The target was 50S ribosomal protein L21.

Target sequence: MDWVIFELGGRQYQIRPGEELEVDRLPDSTKKLSLDKILMLSEKGKIELGKPYIKKNLSVEVVKNVRHKKIRVATYKAKSNERKVMGQRREVTIVKLLP

Starting nanobody, numbered sequentially rather than by an antibody scheme: QVQLVESGGGLVQAGGSLRLSCAASGSVSSILIMGWYRQAPGKQRELVAVISNFDDRKYADSVEGRSTISSDNAKNTVYLQLSSLKPEDTAVYYCNALIGNRDNPHELDNYWGQGTQVTVSS

All structures and outcomes here come from computational prediction, not from binding measurements.

## Variant 1: Glu107Tyr

Glu107, in the binder's CDR3, lay against target Arg11 and Tyr13 and formed salt bridges with Arg11 and Arg90. Replacing it with tyrosine gave a predicted loss, so the starting design remained the current lead.

The tyrosine kept the packing and hydrogen-bonded to target Asp24 and Arg90. However, the salt bridges went, as did the hydrogen bond from binder Asn104 to target Glu22 and the backbone pairing of binder His106 with target Gln14. The bulky ring may have displaced the neighbouring stretch of loop.

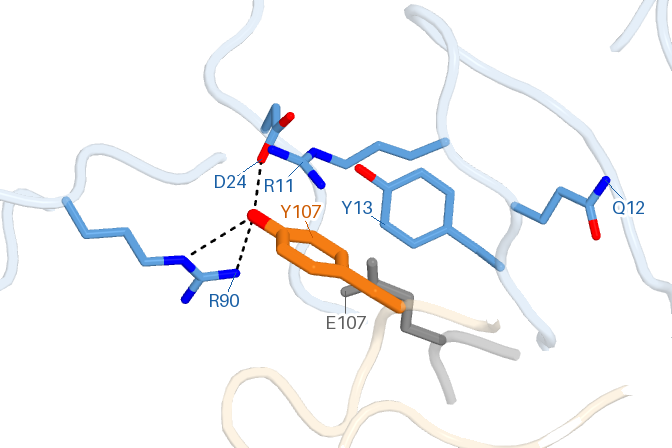
Glu107Tyr, with the old side chain in gray, the new one in orange, and target Arg11, Tyr13, Asp24 and Arg90 in blue. Only one of the repeated predictions is pictured each time, with dashes for its possible hydrogen bonds; a bond that most other predictions lack is treated as absent in the text.

## Variant 2: Arg57Phe/Glu107Thr

The salt-bridging Glu107 became threonine, while Arg57 in CDR2, which only grazed target Ile47, became phenylalanine. This variant was predicted to bind more weakly than the current lead.

Phe57 made backbone hydrogen bonds with target Gly45 and Ile47 and rested on Lys46. Thr107 hardly reached the target, and binder Leu108 lost its packing against target Tyr13 and Gln14. The weakened CDR3 contacts probably outweighed the additions in CDR2, although neither replacement was tested alone.

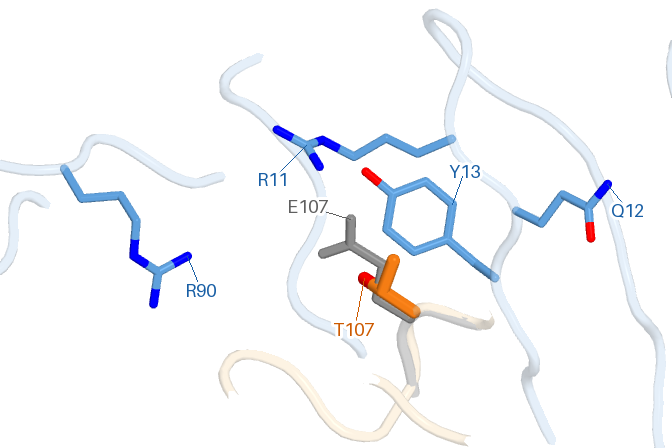
Glu107Thr beside target Arg11, Gln12, Tyr13 and Arg90.

## Variant 3: Ile33Leu/Val50Ala

Two hydrophobic binder residues changed together: Ile33 in CDR1, which touched target Trp3 and Met40, and Val50 in CDR2, which touched target Ile47. The result was inferior by the score and was set aside.

Leu33 held on to Met40 but not Trp3, and Ala50 made no lasting contact. A new hydrogen bond from binder Asp56 to target Trp3 apparently could not make up for the thinner coverage of these nonpolar side chains.

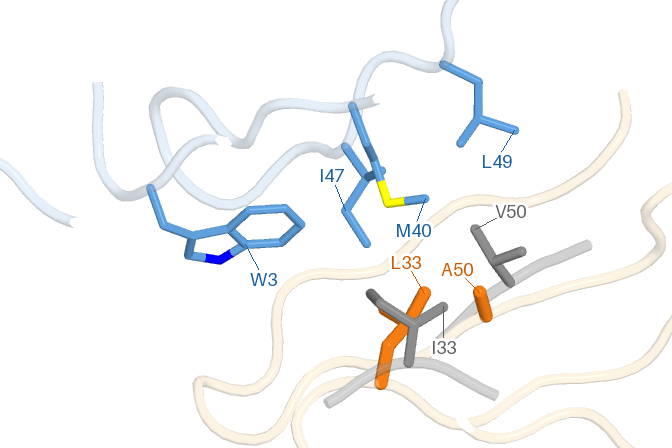
Ile33Leu/Val50Ala with target Trp3, Met40, Ile47 and Leu49.

## Variant 4: Glu107Leu

Leucine took the place of Glu107, removing the charge that paired with target Arg11 and Arg90 next to Tyr13. The variant was predicted to bind more tightly and became the current lead.

Leu107 still lay against Arg11 and Tyr13, so the salt bridges were dispensable in the model. A likely reason is that leucine suits a tyrosine ring and the aliphatic stem of an arginine, while avoiding the cost of stripping water from a carboxylate. Unlike tyrosine, it also fitted without breaking nearby hydrogen bonds.

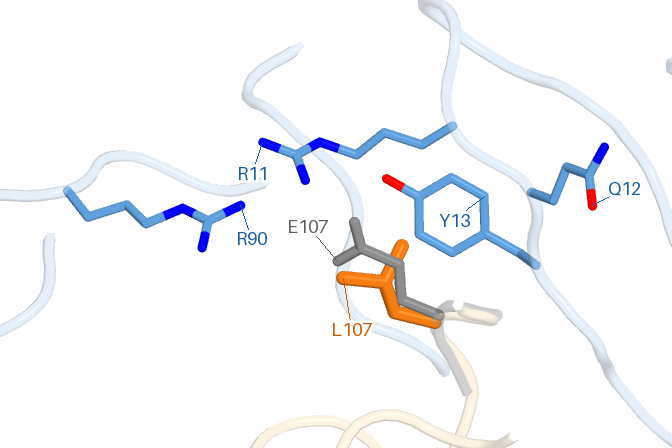
Glu107Leu among target Arg11, Gln12, Tyr13 and Arg90.

## Variant 5: Ile99Thr/His106Gly

Both replacements fell in CDR3. Ile99 had no stable contact, whereas His106 hydrogen-bonded to the backbone of target Gln14 through both its main chain and its side chain, and leaned on Glu19 and Leu21. The pair produced a predicted gain and joined Leu107 in the current lead.

Gly106 retained only the main-chain bond. Elsewhere, binder Asp61 gained a salt bridge to target Lys51 and binder Asn110 a hydrogen bond to target Gln12, and binder Asp56 no longer sat near the like charge of target Asp2. CDR1 gave up packing on target Gln14 and Met40. Glycine's flexibility may have let the binder settle more favorably, but Thr99 could also have contributed.

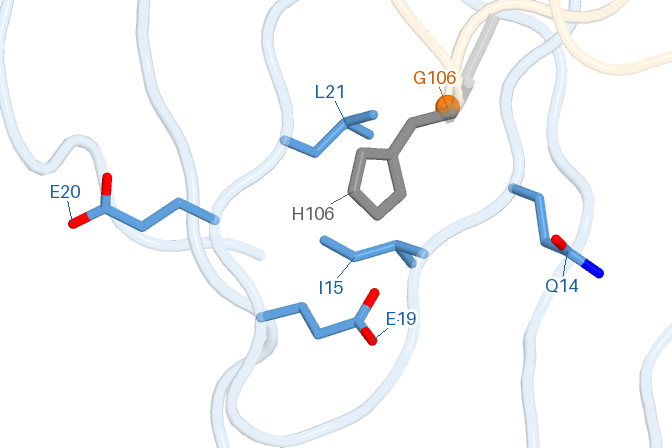
His106Gly near target Gln14, Glu19 and Leu21.

## Variant 6: Asp56Val/Arg57Thr

In CDR2, Asp56 rested against target Gly45 and Ile47, and Arg57 brushed Ile47. Exchanging them for valine and threonine caused a large predicted loss, and neither was kept.

Val56 touched only Ile47, and Thr57 had no persistent contact. These small differences do not explain the size of the loss.

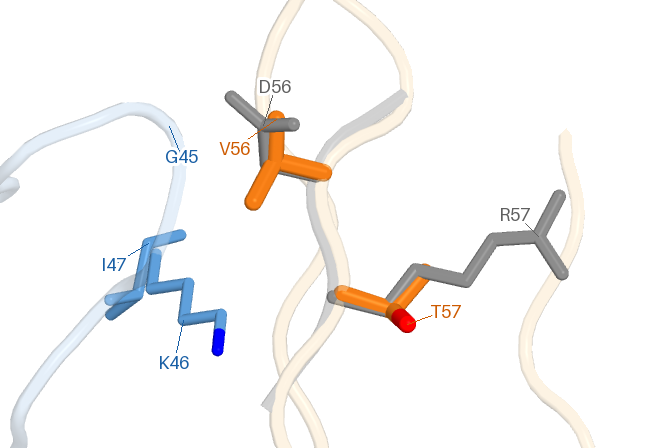
Asp56Val/Arg57Thr alongside target Gly45, Lys46 and Ile47.

## Variant 7: Asn104His

Histidine replaced Asn104, a CDR3 residue that sat against target Glu22 and hydrogen-bonded to its backbone. By the score, this variant was far inferior to the current lead.

His104 instead packed against and hydrogen-bonded to target Arg90. The effect reached CDR2, where binder Val50 and Lys58 both came off target Ile47. Because this was a single replacement, it suggests that the small amide's bond to Glu22 helped position the binder as a whole.

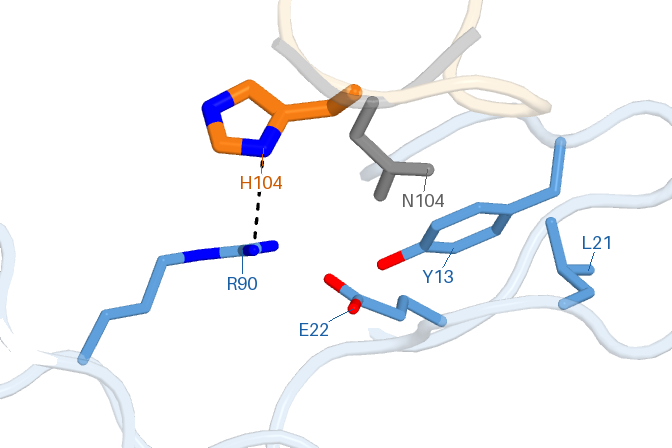
Asn104His with target Tyr13, Leu21, Glu22 and Arg90.

## Variant 8: Met34Thr/Asp56Val

Valine again replaced Asp56, the neighbour of target Gly45 and Ile47, this time with threonine replacing Met34, a CDR1 residue without regular target contact. Predicted binding was essentially unchanged, and the current lead stood.

The binder shifted on the target, bringing Val56 against Ile47 and Leu49. Binder Ile33 traded target Trp3 for Met40 and Leu49, and other contacts were exchanged too, so gains and losses may have cancelled. Val56 was evidently not damaging in every setting.

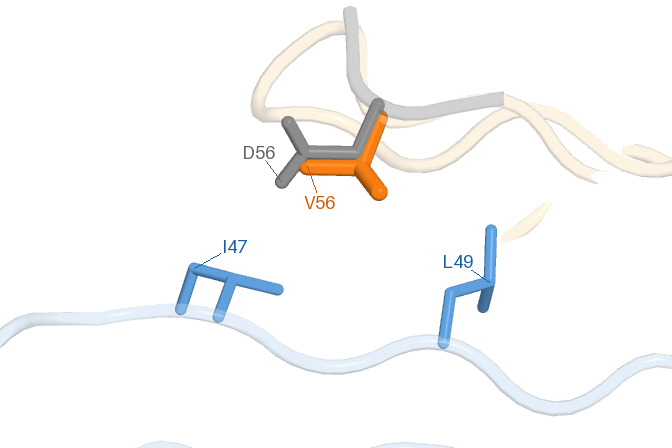
Asp56Val near target Ile47 and Leu49, with the old binder superimposed on the new pose.

## Variant 9: Gly106Val/Leu108Glu

Binder Gly106 paired with the backbone of target Gln14. Binder Leu108 paired with that of target Gln12 and nestled among Ile5, Gln12, Tyr13 and Gln14. With valine and glutamate in their places, the nanobody was predicted to bind much more weakly.

The pose moved and both backbone pairings disappeared, leaving Val106 skimming target Arg11 and Glu108 without a steady partner. A charge is probably unwelcome in the site that leucine filled, though valine may also have strained the loop.

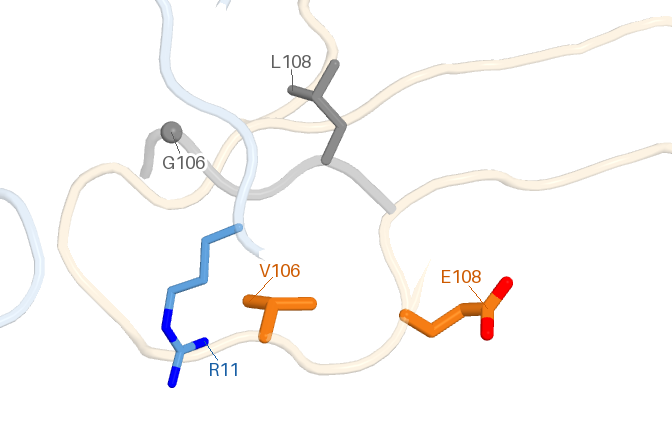
Gly106Val/Leu108Glu and target Arg11, with the old binder superimposed on the new pose.

## Variant 10: Gly106Asn/Leu108Ile

The same two binder residues, backbone partners of target Gln14 and Gln12, became asparagine and isoleucine. A large predicted loss followed, leaving the current lead in place.

Ile108 reproduced the leucine's contacts, and Asn106 added hydrogen bonds to target Gln14 and Glu19 and packing on Leu21. Binder Val50 moved from target Ile47 to Leu49. The contacts offer no clear explanation; isoleucine's branching near the backbone, or the loss of glycine's freedom, might be responsible.

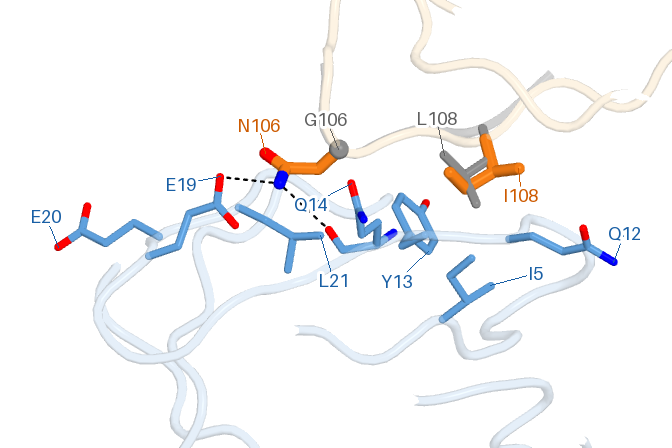
Gly106Asn/Leu108Ile with target Ile5, Gln12, Tyr13, Gln14, Glu19 and Leu21.

## Variant 11: Tyr59Trp/Leu108Met

Tryptophan replaced Tyr59 in CDR2, which lightly touched target Leu49, and methionine replaced Leu108 in its site between target Ile5 and Gln12 to Gln14. The combination was far inferior by the score.

No reliable pose emerged, so new contacts could not be assigned. Either replacement could be the cause, but the result fits a preference for leucine at binder position 108.

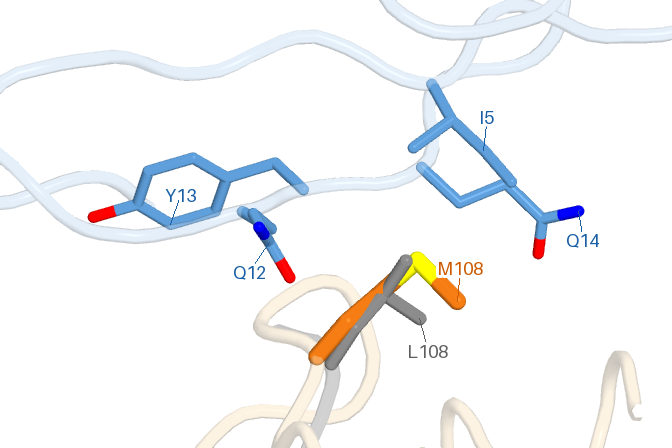
Leu108Met with target Ile5, Gln12, Tyr13 and Gln14.

## Variant 12: Gly106His/Leu107Pro

Gly106, paired with target Gln14, reverted to histidine, while Leu107, lying on target Arg11 and Tyr13, became proline. The variant was predicted to bind far more weakly than the current lead.

Pro107 kept both packing partners, and His106 reached target Tyr13, Leu21 and the backbone of Gln14. Yet the main-chain pairing with Gln14 was lost, along with binder Asn104's bond to target Glu22. Histidine had been compatible with Leu107 in variant 4, so proline's rigid backbone is the likelier cause, although it was not tested alone.

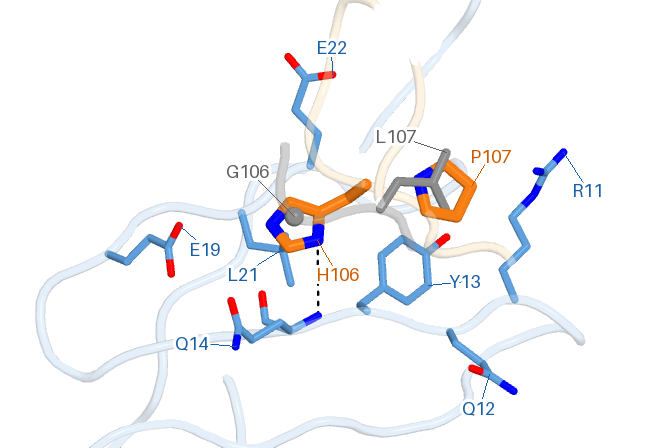
Gly106His/Leu107Pro beside target Arg11, Tyr13, Gln14, Leu21 and Glu22.

## Variant 13: Leu32Val/Ser52Asp

Leu32 in CDR1 made only glancing contact with target Gln14, as did Ser52 in CDR2 with target Ile47. The variant with valine and aspartate at these positions was superior by the score and became the current lead.

Val32 stayed marginal, while Asp52 now packed against Ile47. That closer fit may have helped, but aspartate is not an obvious partner for isoleucine, and the gain cannot be assigned to either replacement alone.

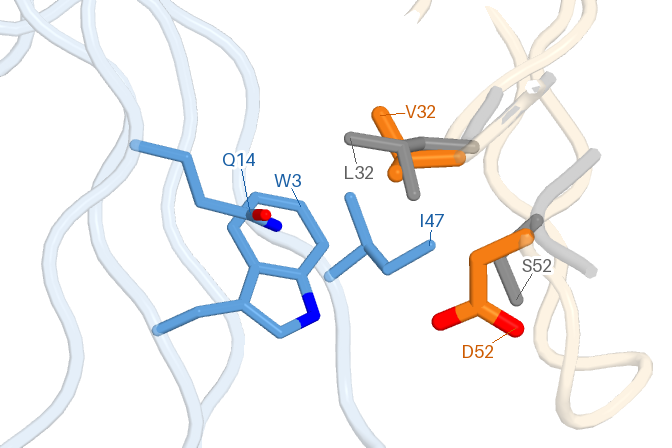
Leu32Val/Ser52Asp with target Trp3, Gln14 and Ile47.

## Variant 14: Arg57Asn/Leu98Ile

Asparagine replaced Arg57, at the fringe of target Ile47, and isoleucine replaced Leu98 in CDR3, which just reached target Ile5 and Gln12. The prediction hardly moved, and the pair was not carried forward.

Asn57 remained at the fringe, and Ile98 made no consistent contact. Presumably neither original side chain had contributed much.

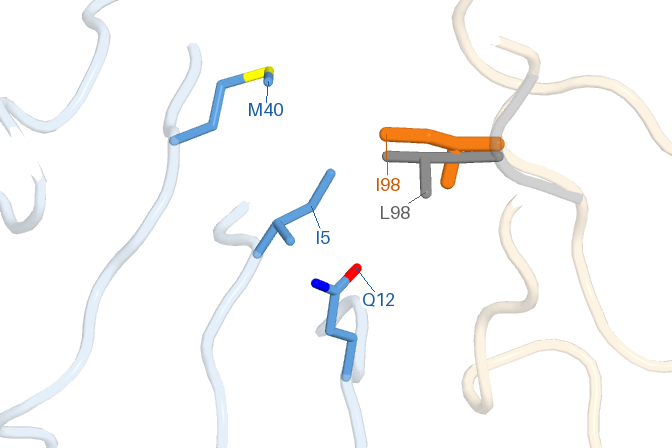
Leu98Ile near target Ile5, Gln12 and Met40.

## Variant 15: Asp56Ala/Arg57Thr

Binder Asp56, against target Gly45 and Ile47, was shortened to alanine, and its loosely engaged neighbour Arg57 became threonine. The variant scored about level with the current lead, which was retained.

Ala56 still touched Ile47, and Thr57 grazed it, suggesting that the carboxylate at 56 was unnecessary. Thr57 and Val56 had now each appeared in a neutral variant, so the loss in variant 6 may have depended on their combination or on the surrounding sequence.

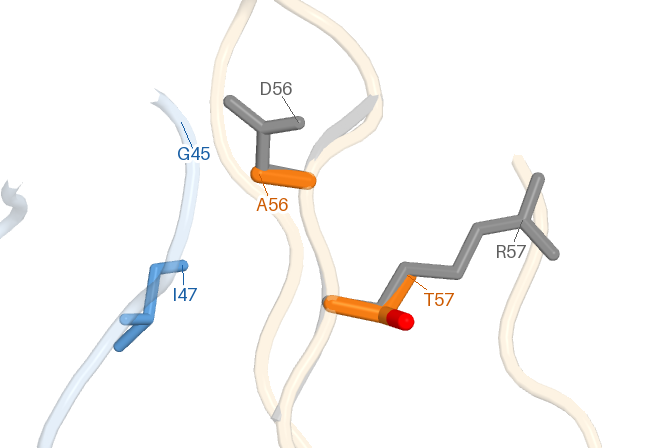
Asp56Ala/Arg57Thr beside target Gly45 and Ile47.

## Variant 16: Asp56Trp/Leu107Met

Tryptophan replaced Asp56 beside target Gly45 and Ile47, and methionine replaced Leu107 on target Arg11 and Tyr13. Together they brought a predicted loss and were dropped.

Both positions kept their partners, Trp56 also reached target Asp2, and binder Asp52 gained a hydrogen bond to target Trp3. The contacts therefore do not account for the loss, though tryptophan's bulk or methionine's greater flexibility could have carried a cost.

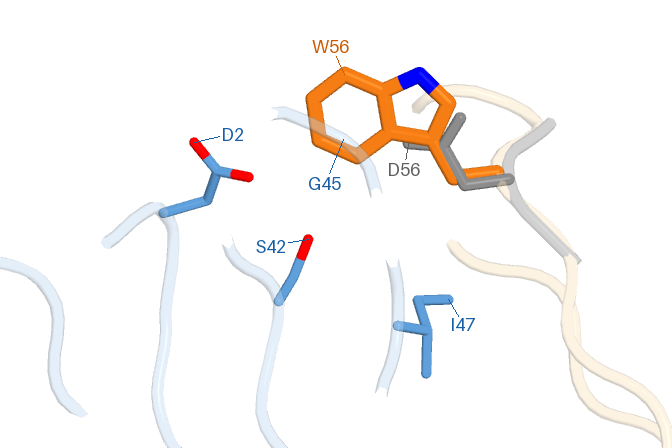
Asp56Trp with target Asp2, Ser42, Gly45 and Ile47.

## Variant 17: Asp56Ala/Lys58Glu

Alanine again replaced Asp56 next to target Gly45 and Ile47, now with a charge reversal at binder Lys58, which lay across target Ile47 and Leu49. There was no appreciable predicted gain or loss, and the current lead was kept.

Ala56 touched Ile47, and Glu58 covered the same residues as the lysine. Position 58 probably contributed through the carbon stem of its side chain more than through its charge.

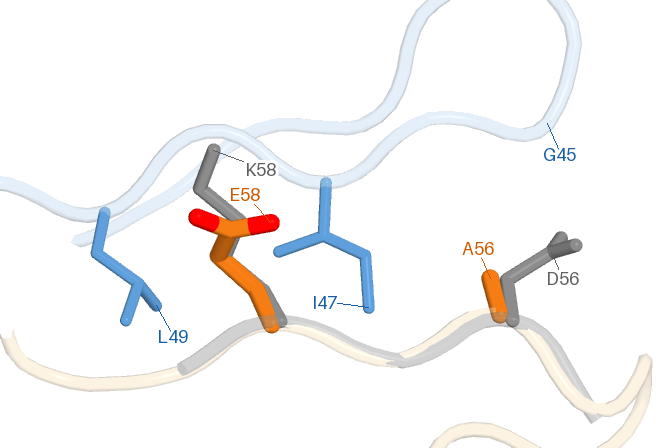
Asp56Ala/Lys58Glu with target Gly45, Ile47 and Leu49.

## The final design

The best design was variant 13, which carried Leu32Val/Ser52Asp/Ile99Thr/His106Gly/Glu107Leu. It was predicted to bind much more tightly than the starting nanobody, and its interface was modelled with confidence.

Final sequence: QVQLVESGGGLVQAGGSLRLSCAASGSVSSIVIMGWYRQAPGKQRELVAVIDNFDDRKYADSVEGRSTISSDNAKNTVYLQLSSLKPEDTAVYYCNALTGNRDNPGLLDNYWGQGTQVTVSS

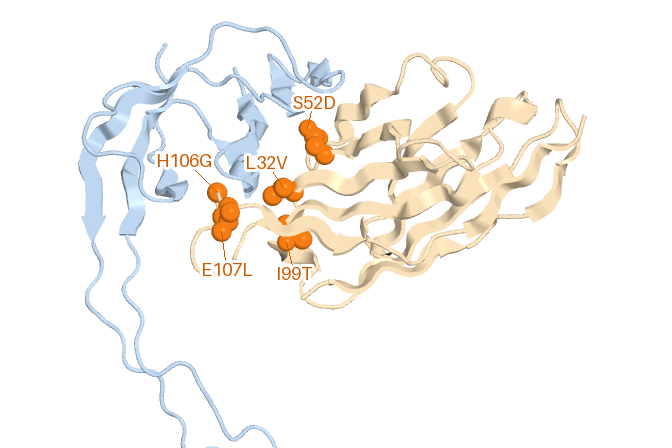
The final complex, with the target in pale blue, the binder in pale orange, and side chains that differ from the start as orange spheres.

## What the predictions favor

The predictions favored a CDR3 running along the target strand from Arg11 to Gln14, with binder positions 106 and 108 making backbone hydrogen bonds to Gln14 and Gln12. The preferred side chains were asparagine at 104, bonded to the backbone of target Glu22; leucine at 107, on target Arg11 and Tyr13; and leucine at 108, reaching target Ile5. The first two preferences rest on single replacements. Every variant that altered Leu108 or Gly106 suffered a large predicted loss, but each carried two replacements.

The target's second contact area, formed by Trp3, Ile47 and Leu49, favored nonpolar cover from binder Ile33, Val50 and framework Leu47, with further packing from Asp52 and Lys58. Polar links from binder Asp61 to target Lys51 and from binder Asn110 to target Gln12 completed the interface, though neither was tested directly. Binder positions 56 to 58 tolerated several replacements without a predicted gain, but Val56 with Thr57 fared badly.

The predictions argue against tyrosine at binder position 107 and histidine at 104. Less certainly, they also disfavor threonine or proline at 107, a charge at 108, and reduced packing at 33 and 50. Extra contacts often accompanied predicted losses, so preserving CDR3's backbone pairing and close leucine packing appeared to matter more than adding interactions.